# Nanobody replacements against a DUF1844 domain-containing protein

The target, a DUF1844 domain-containing protein: MAESDAAHQAPAFPVTFSSFVISLGSSSLMLMGEKLDPQQQAVPVNLPQAKEIIDLLSVLEEKTKGNLTSEEQTVLRDMLYALRMKYVSLSSGK

The starting nanobody, numbered sequentially along its chain: QVQLQESGGGLVAAGGSLRLSCAASGNTDLIVFVGWYRQAPGKERELVASINPGGQDAYADSVKGRFTISRDNAKNTVYLAMASLKPEDTAVYYCAARELPFSSGRTDFPFKERYWGQGTQVTVSS

Here is the predicted structure of the unmutated complex.
């Protein structure tokens, strides 16, 4: 499908694969009690919803296999590792 | 690297309005938090408004209902609209952004150092 000339501009806060992964992952971290800044109020912990986002990112990893740049793959892999480690820590009660 | 540039400060009478702008440049893919802070003379820098992934905004109690944070992704700019200004709002206002720390094998979660703008003075006269 053809795009307008304006659609070829790189937006200043672009929605890219990496920024999408970061957005979802950050939401999962907040649901697991993380503050994105020390002065923020924490949101209530919600492990089931945090897990749903982890599962969504896991599906995304599988569906994009072979289609990511090495930078995108690193962002997704590192995000999933961090989320899974946090989730396991909280679900074990430690 | 991310660079932040504030603008829009100045002198305004009590009850007046100002809009601050924070223009971001550089690679913003990893930014997870943008906030406006202020520092009045003799006080610590305090967070007054923030916008998170997913678009949820948050405000300090002292500014709720008077300040509004917003984002224009096309211009890579975050705004702070300040209305019903009071003399106690007088401060240097700073824009700040934070990256999630995980871009190359990092496991430390909580925080990278904030990127800060230079600050813009807001003075509200009685």
């Amino acid at each position: 499908m053809a795009e307008s000339d304006a659609a070829h501009q790189a937006p200043a806060f672009p929605v890219t694969f990496s920024s999408f992964v970061i957005s979802l992952g950050s939401s999962s971290l907040m649901l697991m009690g993380e503050k994105l800044d020390p002065q923020q109020q924490a949101v209530p912990v919600n492990l089931p919803q945090a897990k749903e986002i982890i599962d969504l990112l896991s599906v995304l990893e599988e569906k994009t296999k072979g289609n990511l740049t090495s930078e995108e793959q690193t962002v997704l892999r590192d995000m999933l590792y961090a989320l899974r480690m946090k989730y396991v820590s909280l679900s074990s009660g430690k | 690297q991310v660079q932040l540039q504030e603008s829009g400060g100045g002198l305004v009478a009590a009850g007046g309005s100002l809009r601050l702008s924070c223009a971001a440049s550089g690679n913003t893919d990893l930014i997870v938090f943008v906030g406006w802070y202020r520092q009045a003379p003799g006080k610590e820098r305090e967070l007054v408004a923030s916008i998170n992934p997913g678009g949820q905004d948050a405000y300090a109690d002292s500014v709720k209902g008077r300040f509004t944070i917003s984002r224009d992704n096309a211009k890579n700019t975050v705004y702070l609209a300040m209305a019903s200004l009071k003399p106690e709002d007088t401060a240097v206002y700073y824009c700040a952004a934070r990256e999630l720390p995980f871009s190359s094998g990092r496991t430390d979660f909580p925080f990278k150092e904030r990127y800060w703008g230079q600050g813009t003075q807001v003075t509200v006269s009685s």

Nothing was measured in a lab: every structure was computed, and every effect was judged from the predicted interface.

## 1. V32G and R114E

V32G and R114E, placed in the starting design, shifted predicted binding unfavorably. Val32 in CDR1 had rested on target Ser26, and Arg114 in CDR3 had formed a salt bridge with target Asp37. The candidate could not be placed reliably, so its contacts were unknown. Glycine probably gave up useful packing, and glutamate may have repelled the aspartate. The starting design remained the incumbent.

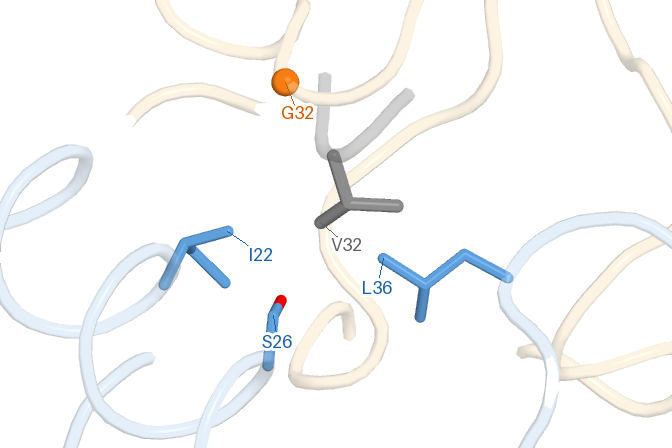
V32G is overlaid on the earlier pose, with the old side chain gray, the new residue orange, and target Ile22, Ser26 and Leu36 blue. Only one of the repeated predictions is pictured each time, with dashes for its possible hydrogen bonds; only those that persist from model to model count as bonds in the text.

## 2. T28Q and F111Y

The T28Q and F111Y variant looked like a worse binder than the incumbent in the prediction. Thr28 in CDR1 had lain against target Phe13, while Phe111 in CDR3 had no consistent partner. No trustworthy arrangement emerged for the candidate, so contacts could not explain the decline. Both replacements were dropped.

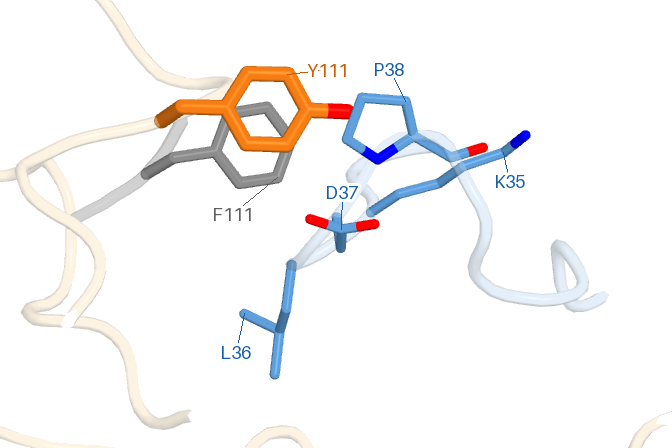
F111Y is shown with target Lys35, Leu36, Asp37 and Pro38.

## 3. T28L and F102L

The complex with the T28L and F102L variant was predicted to be tighter than the incumbent's. Binder Leu28 kept the contact with target Phe13 and extended it to Pro14, although framework Asn76 let go of Phe13. In CDR3, Phe102 had only grazed target Asp78, whereas Leu102 settled against Ile22, Asp78 and Met79 on the target's helices. Both leucines plausibly buried more nonpolar surface, though their shares could not be separated. This candidate became the incumbent.

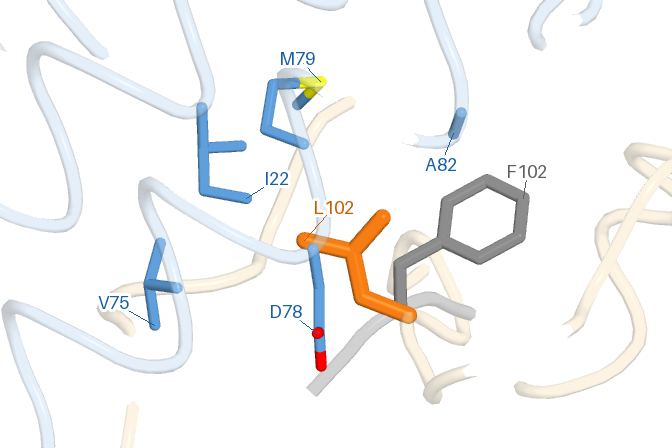
F102L is shown among target Ile22, Val75, Asp78, Met79 and Ala82.

## 4. V34P and F111Y

The V34P and F111Y mutant was expected to bind far less avidly than the incumbent. Binder Val34 had been touching target Phe13, and binder Phe111 by now lay on target Leu36. The candidate found no dependable pose and was discarded. Proline lacks a backbone amide hydrogen and may have disturbed the strand at the end of CDR1, but the tyrosine could also have contributed.

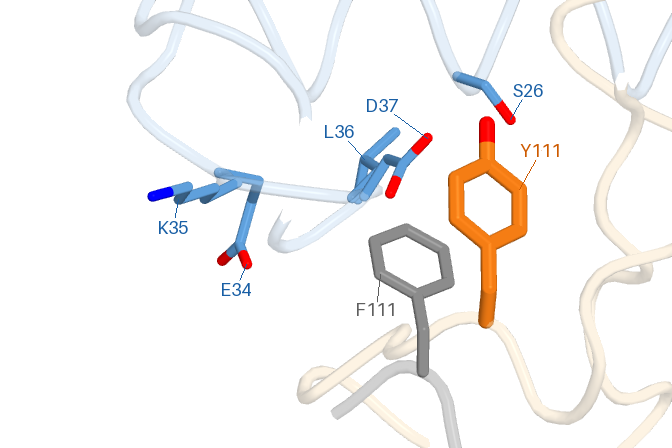
F111Y appears with target Ser26, Glu34, Lys35, Leu36 and Asp37.

## 5. I51N and G55N

With I51N and G55N, both in CDR2, predicted binding deteriorated. Neither residue at binder position 51 engaged the target consistently. Binder Gly55 had shared a main-chain hydrogen bond with target His8, which Asn55 lost. The loop may have depended on glycine's flexibility, or on isoleucine's packing within the nanobody. The incumbent stayed.

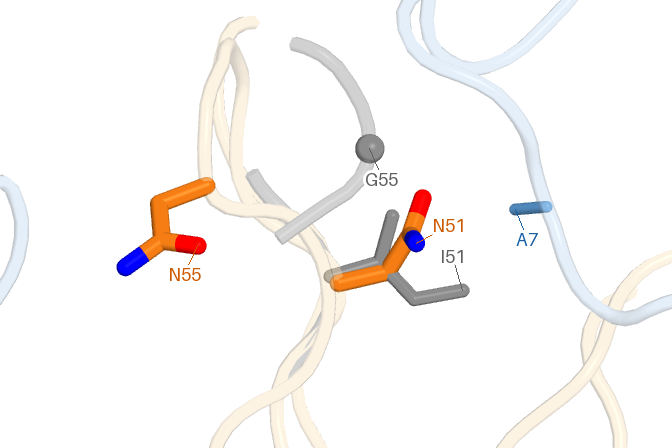
G55N and I51N are shown with target Ala7, the old binder superposed on the new pose.

## 6. P53S and F111K

Introducing P53S and F111K moved computed binding in the unfavorable direction. Pro53 in CDR2 had nestled against target Ser23, Ser26 and Leu36; Ser53 instead hydrogen-bonded to both serines. Binder position 111 exchanged packing on target Leu36 for a salt bridge with Glu34. Meanwhile, binder Phe33 lost target Leu36 and Gln40, and binder Arg98 stopped leaning on target Asp37. The polar gains apparently did not repay the packing lost around Leu36, and the pair was set aside.

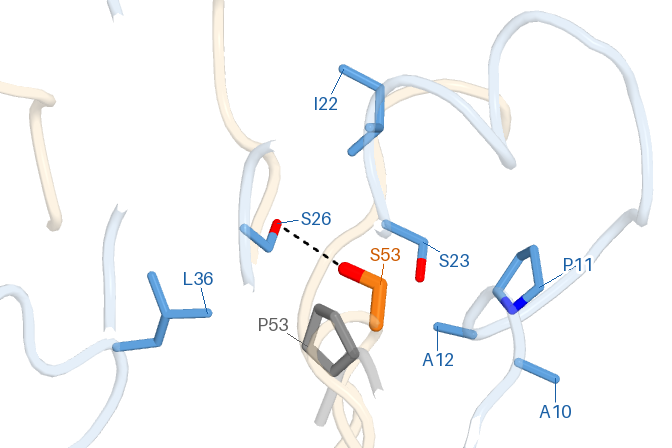
P53S is shown with target residues including Ser23, Ser26 and Leu36.

## 7. G54L and P101I

As modelled, the G54L and P101I variant looked like a better binder than the incumbent. Gly54 in CDR2 had scarcely reached the target, but Leu54 lay against its Ser27, Met30 and Val43. Ile101 in CDR3, like the proline before it, made no persistent contact.

Binder Val32, Pro53 and Pro110 picked up target Leu36, Ser27 and Leu29, respectively. Binder Phe109 lost target Leu29 and Glu34, and framework Asn73 lost a hydrogen bond to target Phe13. The leucine's packing was the most visible explanation, but removing a proline may also have reshaped CDR3. Both replacements were carried forward.

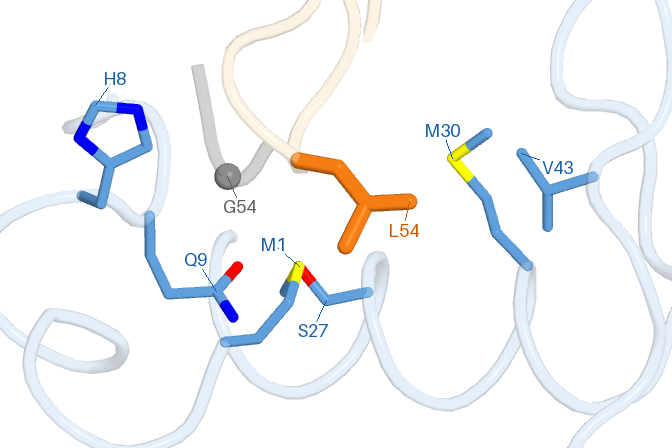
G54L appears with target residues including Ser27, Met30 and Val43.

## 8. L102Y and R114Y

The L102Y and R114Y variant formed a looser predicted complex than the incumbent. Binder Tyr102 retained target Ile22, Val75 and Asp78 but lost Met79. Binder Phe109 picked up that methionine and target Leu29, while binder Arg98 lost its packing on target Asp37. Binder position 114 only skimmed target Asp37 and Pro38, before and after. Given the earlier phenylalanine at 102, an aromatic ring seemed to fit there less well than leucine. Neither replacement was kept.

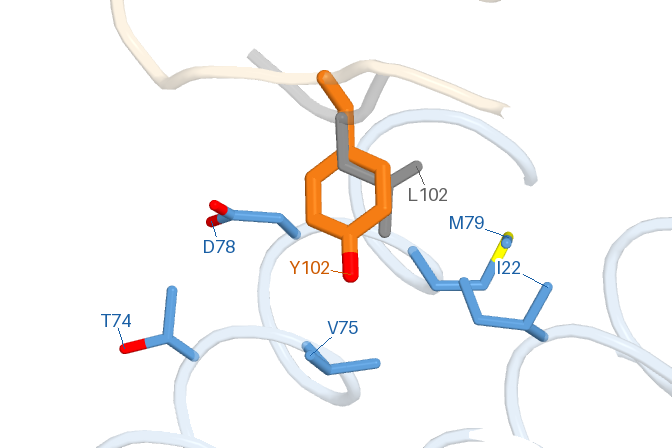
L102Y is shown with target Ile22, Thr74, Val75, Asp78 and Met79.

## 9. L30G and K112L

The L30G and K112L mutant was predicted to bind more avidly than the incumbent. Gly30 in CDR1 largely released target Ile22, which Leu100 in CDR3 took up. Binder Leu112 stayed on target Leu36 but gave up lysine's salt bridge to Glu34 and hydrogen bond to the Lys35 backbone.

Binder Phe109 regained target Leu29, binder Asp29 moved from target Ser18 to Ser19, and binder Leu102 left target Asp78. Since the replaced positions only lost contacts, any benefit probably came from repacking around them. This candidate became the incumbent.

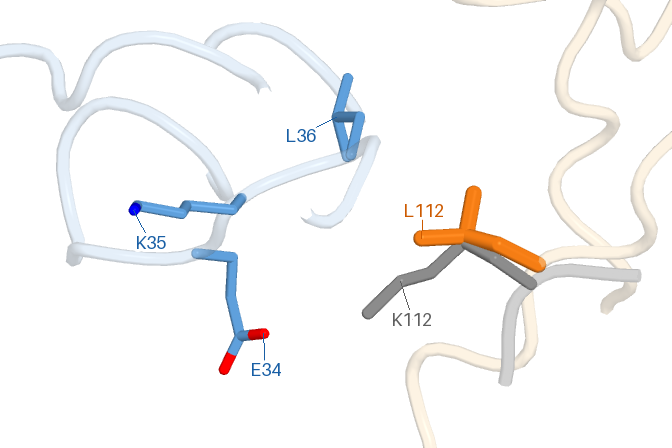
K112L is shown with target Glu34, Lys35 and Leu36.

## 10. F33S and S104H

With F33S and S104H, modelled binding deteriorated sharply. Phe33 in CDR1 had lain across Leu36, Asp37 and Gln40 of a target loop. The candidate adopted a different pose, with Ser33 hydrogen-bonded to target Asp78. Binder Ser104 had brushed that aspartate, whereas His104 had no stable partner. The phenyl ring may have helped set the binder's orientation, though its removal was not tested alone. The incumbent stood.

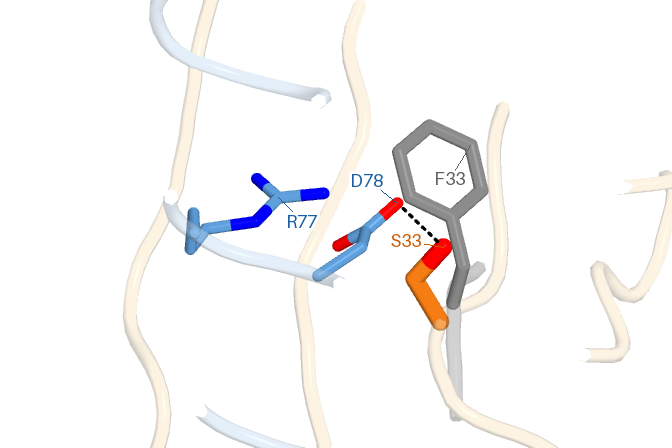
F33S is shown with target Arg77 and Asp78, the old binder superposed on the new pose.

## 11. D29E and G30V

D29E and G30V, placed in the incumbent's CDR1, shifted predicted binding unfavorably. Glu29 preserved aspartate's hydrogen bond to target Thr16 and added packing on Pro14 and Thr16, but its longer side chain approached target Glu71. Binder Val30, like glycine, hardly met target Ile22, and binder Leu100 lost that residue. Charge repulsion, lost packing or both could have been responsible. The candidate was dropped.

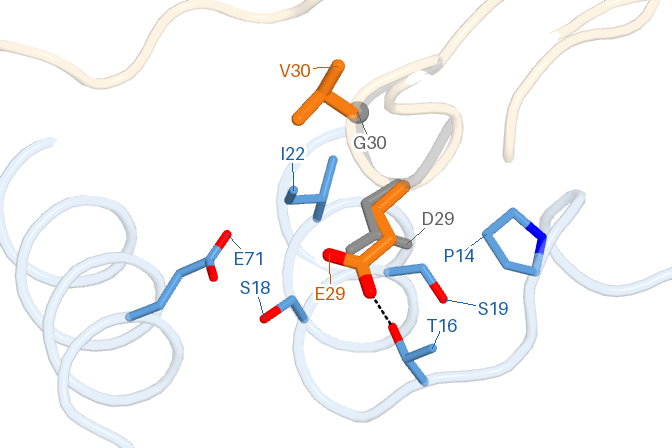
D29E and G30V appear with target residues including Pro14, Thr16, Ile22 and Glu71.

## 12. F109P and L112R

The F109P and L112R variant looked like a poorer binder in the computation. Binder Phe109 had covered target Leu29 and Ala82; proline made no lasting contact, and neighboring Pro110 lost target Leu29 and Glu34. Binder Arg112 kept target Leu36 and restored the polar contacts lysine had made, while binder Arg114 bridged to target Asp37. Added salt bridges again seemed not to offset lost packing, and the incumbent was retained.

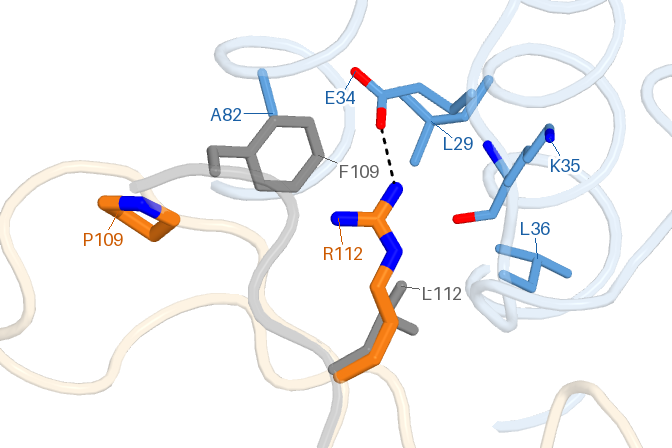
L112R and F109P are shown with target Leu29, Glu34, Lys35, Leu36 and Ala82.

## 13. P53L and F109L

The complex with the P53L and F109L variant was predicted to be far weaker than the incumbent's. Binder Pro53 had contacted target Ser26, Ser27, Met30 and Leu36, whereas Leu53 lay on Ala12 and Ser23. Binder Leu109 held neither of phenylalanine's partners. Binder Asn52 also lost target Met30, and binder Leu102 lost target Val75. Leucine may have been too bulky at 53 and too short at 109. Both were discarded.

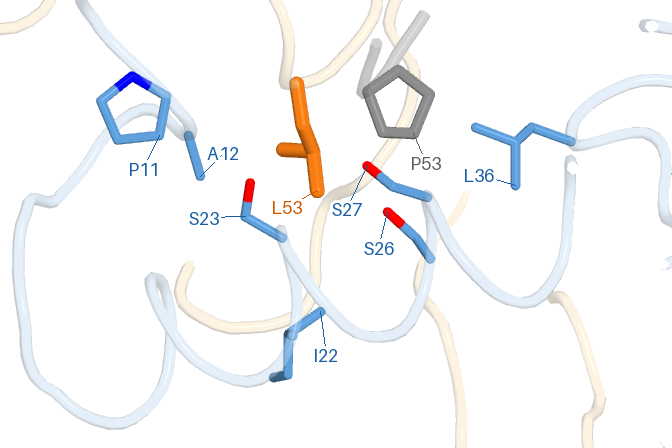
P53L is shown with target residues including Ala12, Ser23, Ser26, Ser27 and Leu36.

## 14. L54E and L112Q

The L54E and L112Q mutant was expected to bind much less avidly. Binder Leu54 had rested on target Ser27 and Val43, but glutamate merely grazed Gln9 and Ser27. Binder Gln112 kept target Leu36 and added a hydrogen bond to the Lys35 backbone. The pose shifted, separating binder Asp29, Phe33 and Asn52 from target Ser19, Leu36 and Met30, respectively. An unpaired charge at 54 was probably costly to bury, though glutamine may have shared the blame. The incumbent stayed.

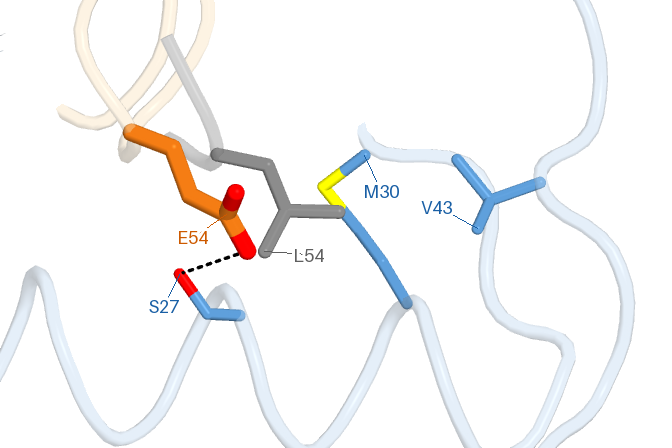
L54E appears with target Ser27, Met30 and Val43.

## 15. L100K and L102Y

With L100K and L102Y, predicted binding fell steeply. In CDR3, Leu100 had sat on target Ile22 and Leu29, and Leu102 on target Val75 and Met79. The candidate's placement was too uncertain to assign contacts. Lysine presumably suited this hydrophobic surface poorly, and tyrosine at 102 had already accompanied a decline. Neither was carried forward.

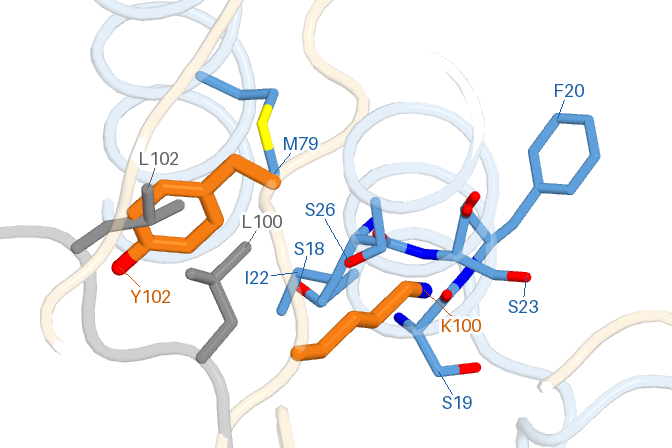
L102Y and L100K are overlaid on the earlier pose, with target residues including Ser19, Ile22, Ser26 and Met79.

## 16. N52L and P53S

N52L and P53S, placed in the incumbent's CDR2, shifted predicted binding favorably. Leu52 lay on target Met30 as asparagine had, offering a more hydrophobic partner. Ser53 traded proline's contacts for a hydrogen bond to target Ser23. Binder Leu54 moved from target Ser27 to Ser23, and binder Arg114 regained its salt bridge with target Asp37.

P53S had accompanied a decline in candidate 6, so its partner replacement or the changed background probably mattered. This time both replacements were kept.

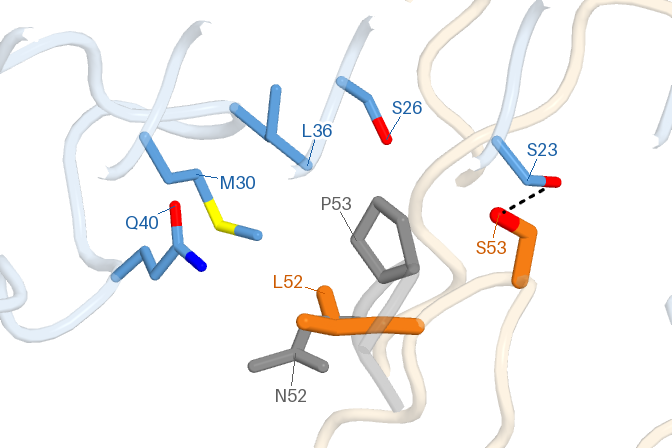
P53S and N52L are shown with target Ser23, Ser26, Met30, Leu36 and Gln40, the old binder superposed on the new pose.

## The resulting design and the target's preferences

Candidate 16 was the best overall, with far better predicted binding than the start. It carried T28L, L30G, N52L, P53S, G54L, P101I, F102L and K112L, and its interface was modelled with confidence.

Its sequence: QVQLQESGGGLVAAGGSLRLSCAASGNLDGIVFVGWYRQAPGKERELVASILSLGQDAYADSVKGRFTISRDNAKNTVYLAMASLKPEDTAVYYCAARELILSSGRTDFPFLERYWGQGTQVTVSS

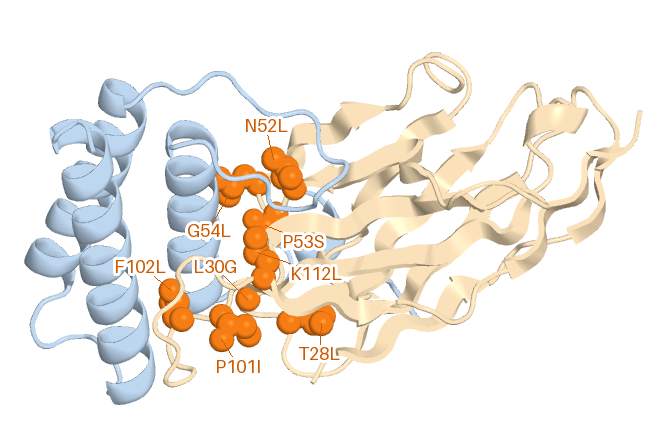
The whole final complex is shown with the target pale blue, the binder pale orange and side chains that differ from the start as orange spheres.

Replacements always came in pairs, so preferences at single positions remained inferences. Chiefly, the predictions favored hydrophobic CDR3 side chains on the target's helices: Leu100 against target Ile22 and Leu29, Leu102 against Met79, and aromatic Phe109 against Leu29, Ala82 and Leu83. They also favored leucine at binder positions 28, 52 and 54, facing target Phe13, Met30 and Ser23, respectively, and a compact serine or proline at 53.

The target loop from Leu36 to Gln40 suited mixed chemistry. Binder Val32, Phe33 and Leu112 covered its Leu36, binder Arg98, Arg114 and Tyr37 met its Asp37, and the framework backbone hydrogen-bonded to its Gln39. Elsewhere, the short binder Asp29 hydrogen-bonded to target Thr16, with glycine favored beside it at 30.

The predictions disfavored candidates that put charge at binder positions 54 or 100, removed the aromatic rings at 33 or 109, or placed proline at 34, leucine at 53 or tyrosine at 102. The same held for glutamate near the target's acidic residues, and for new salt bridges gained at the expense of nonpolar packing.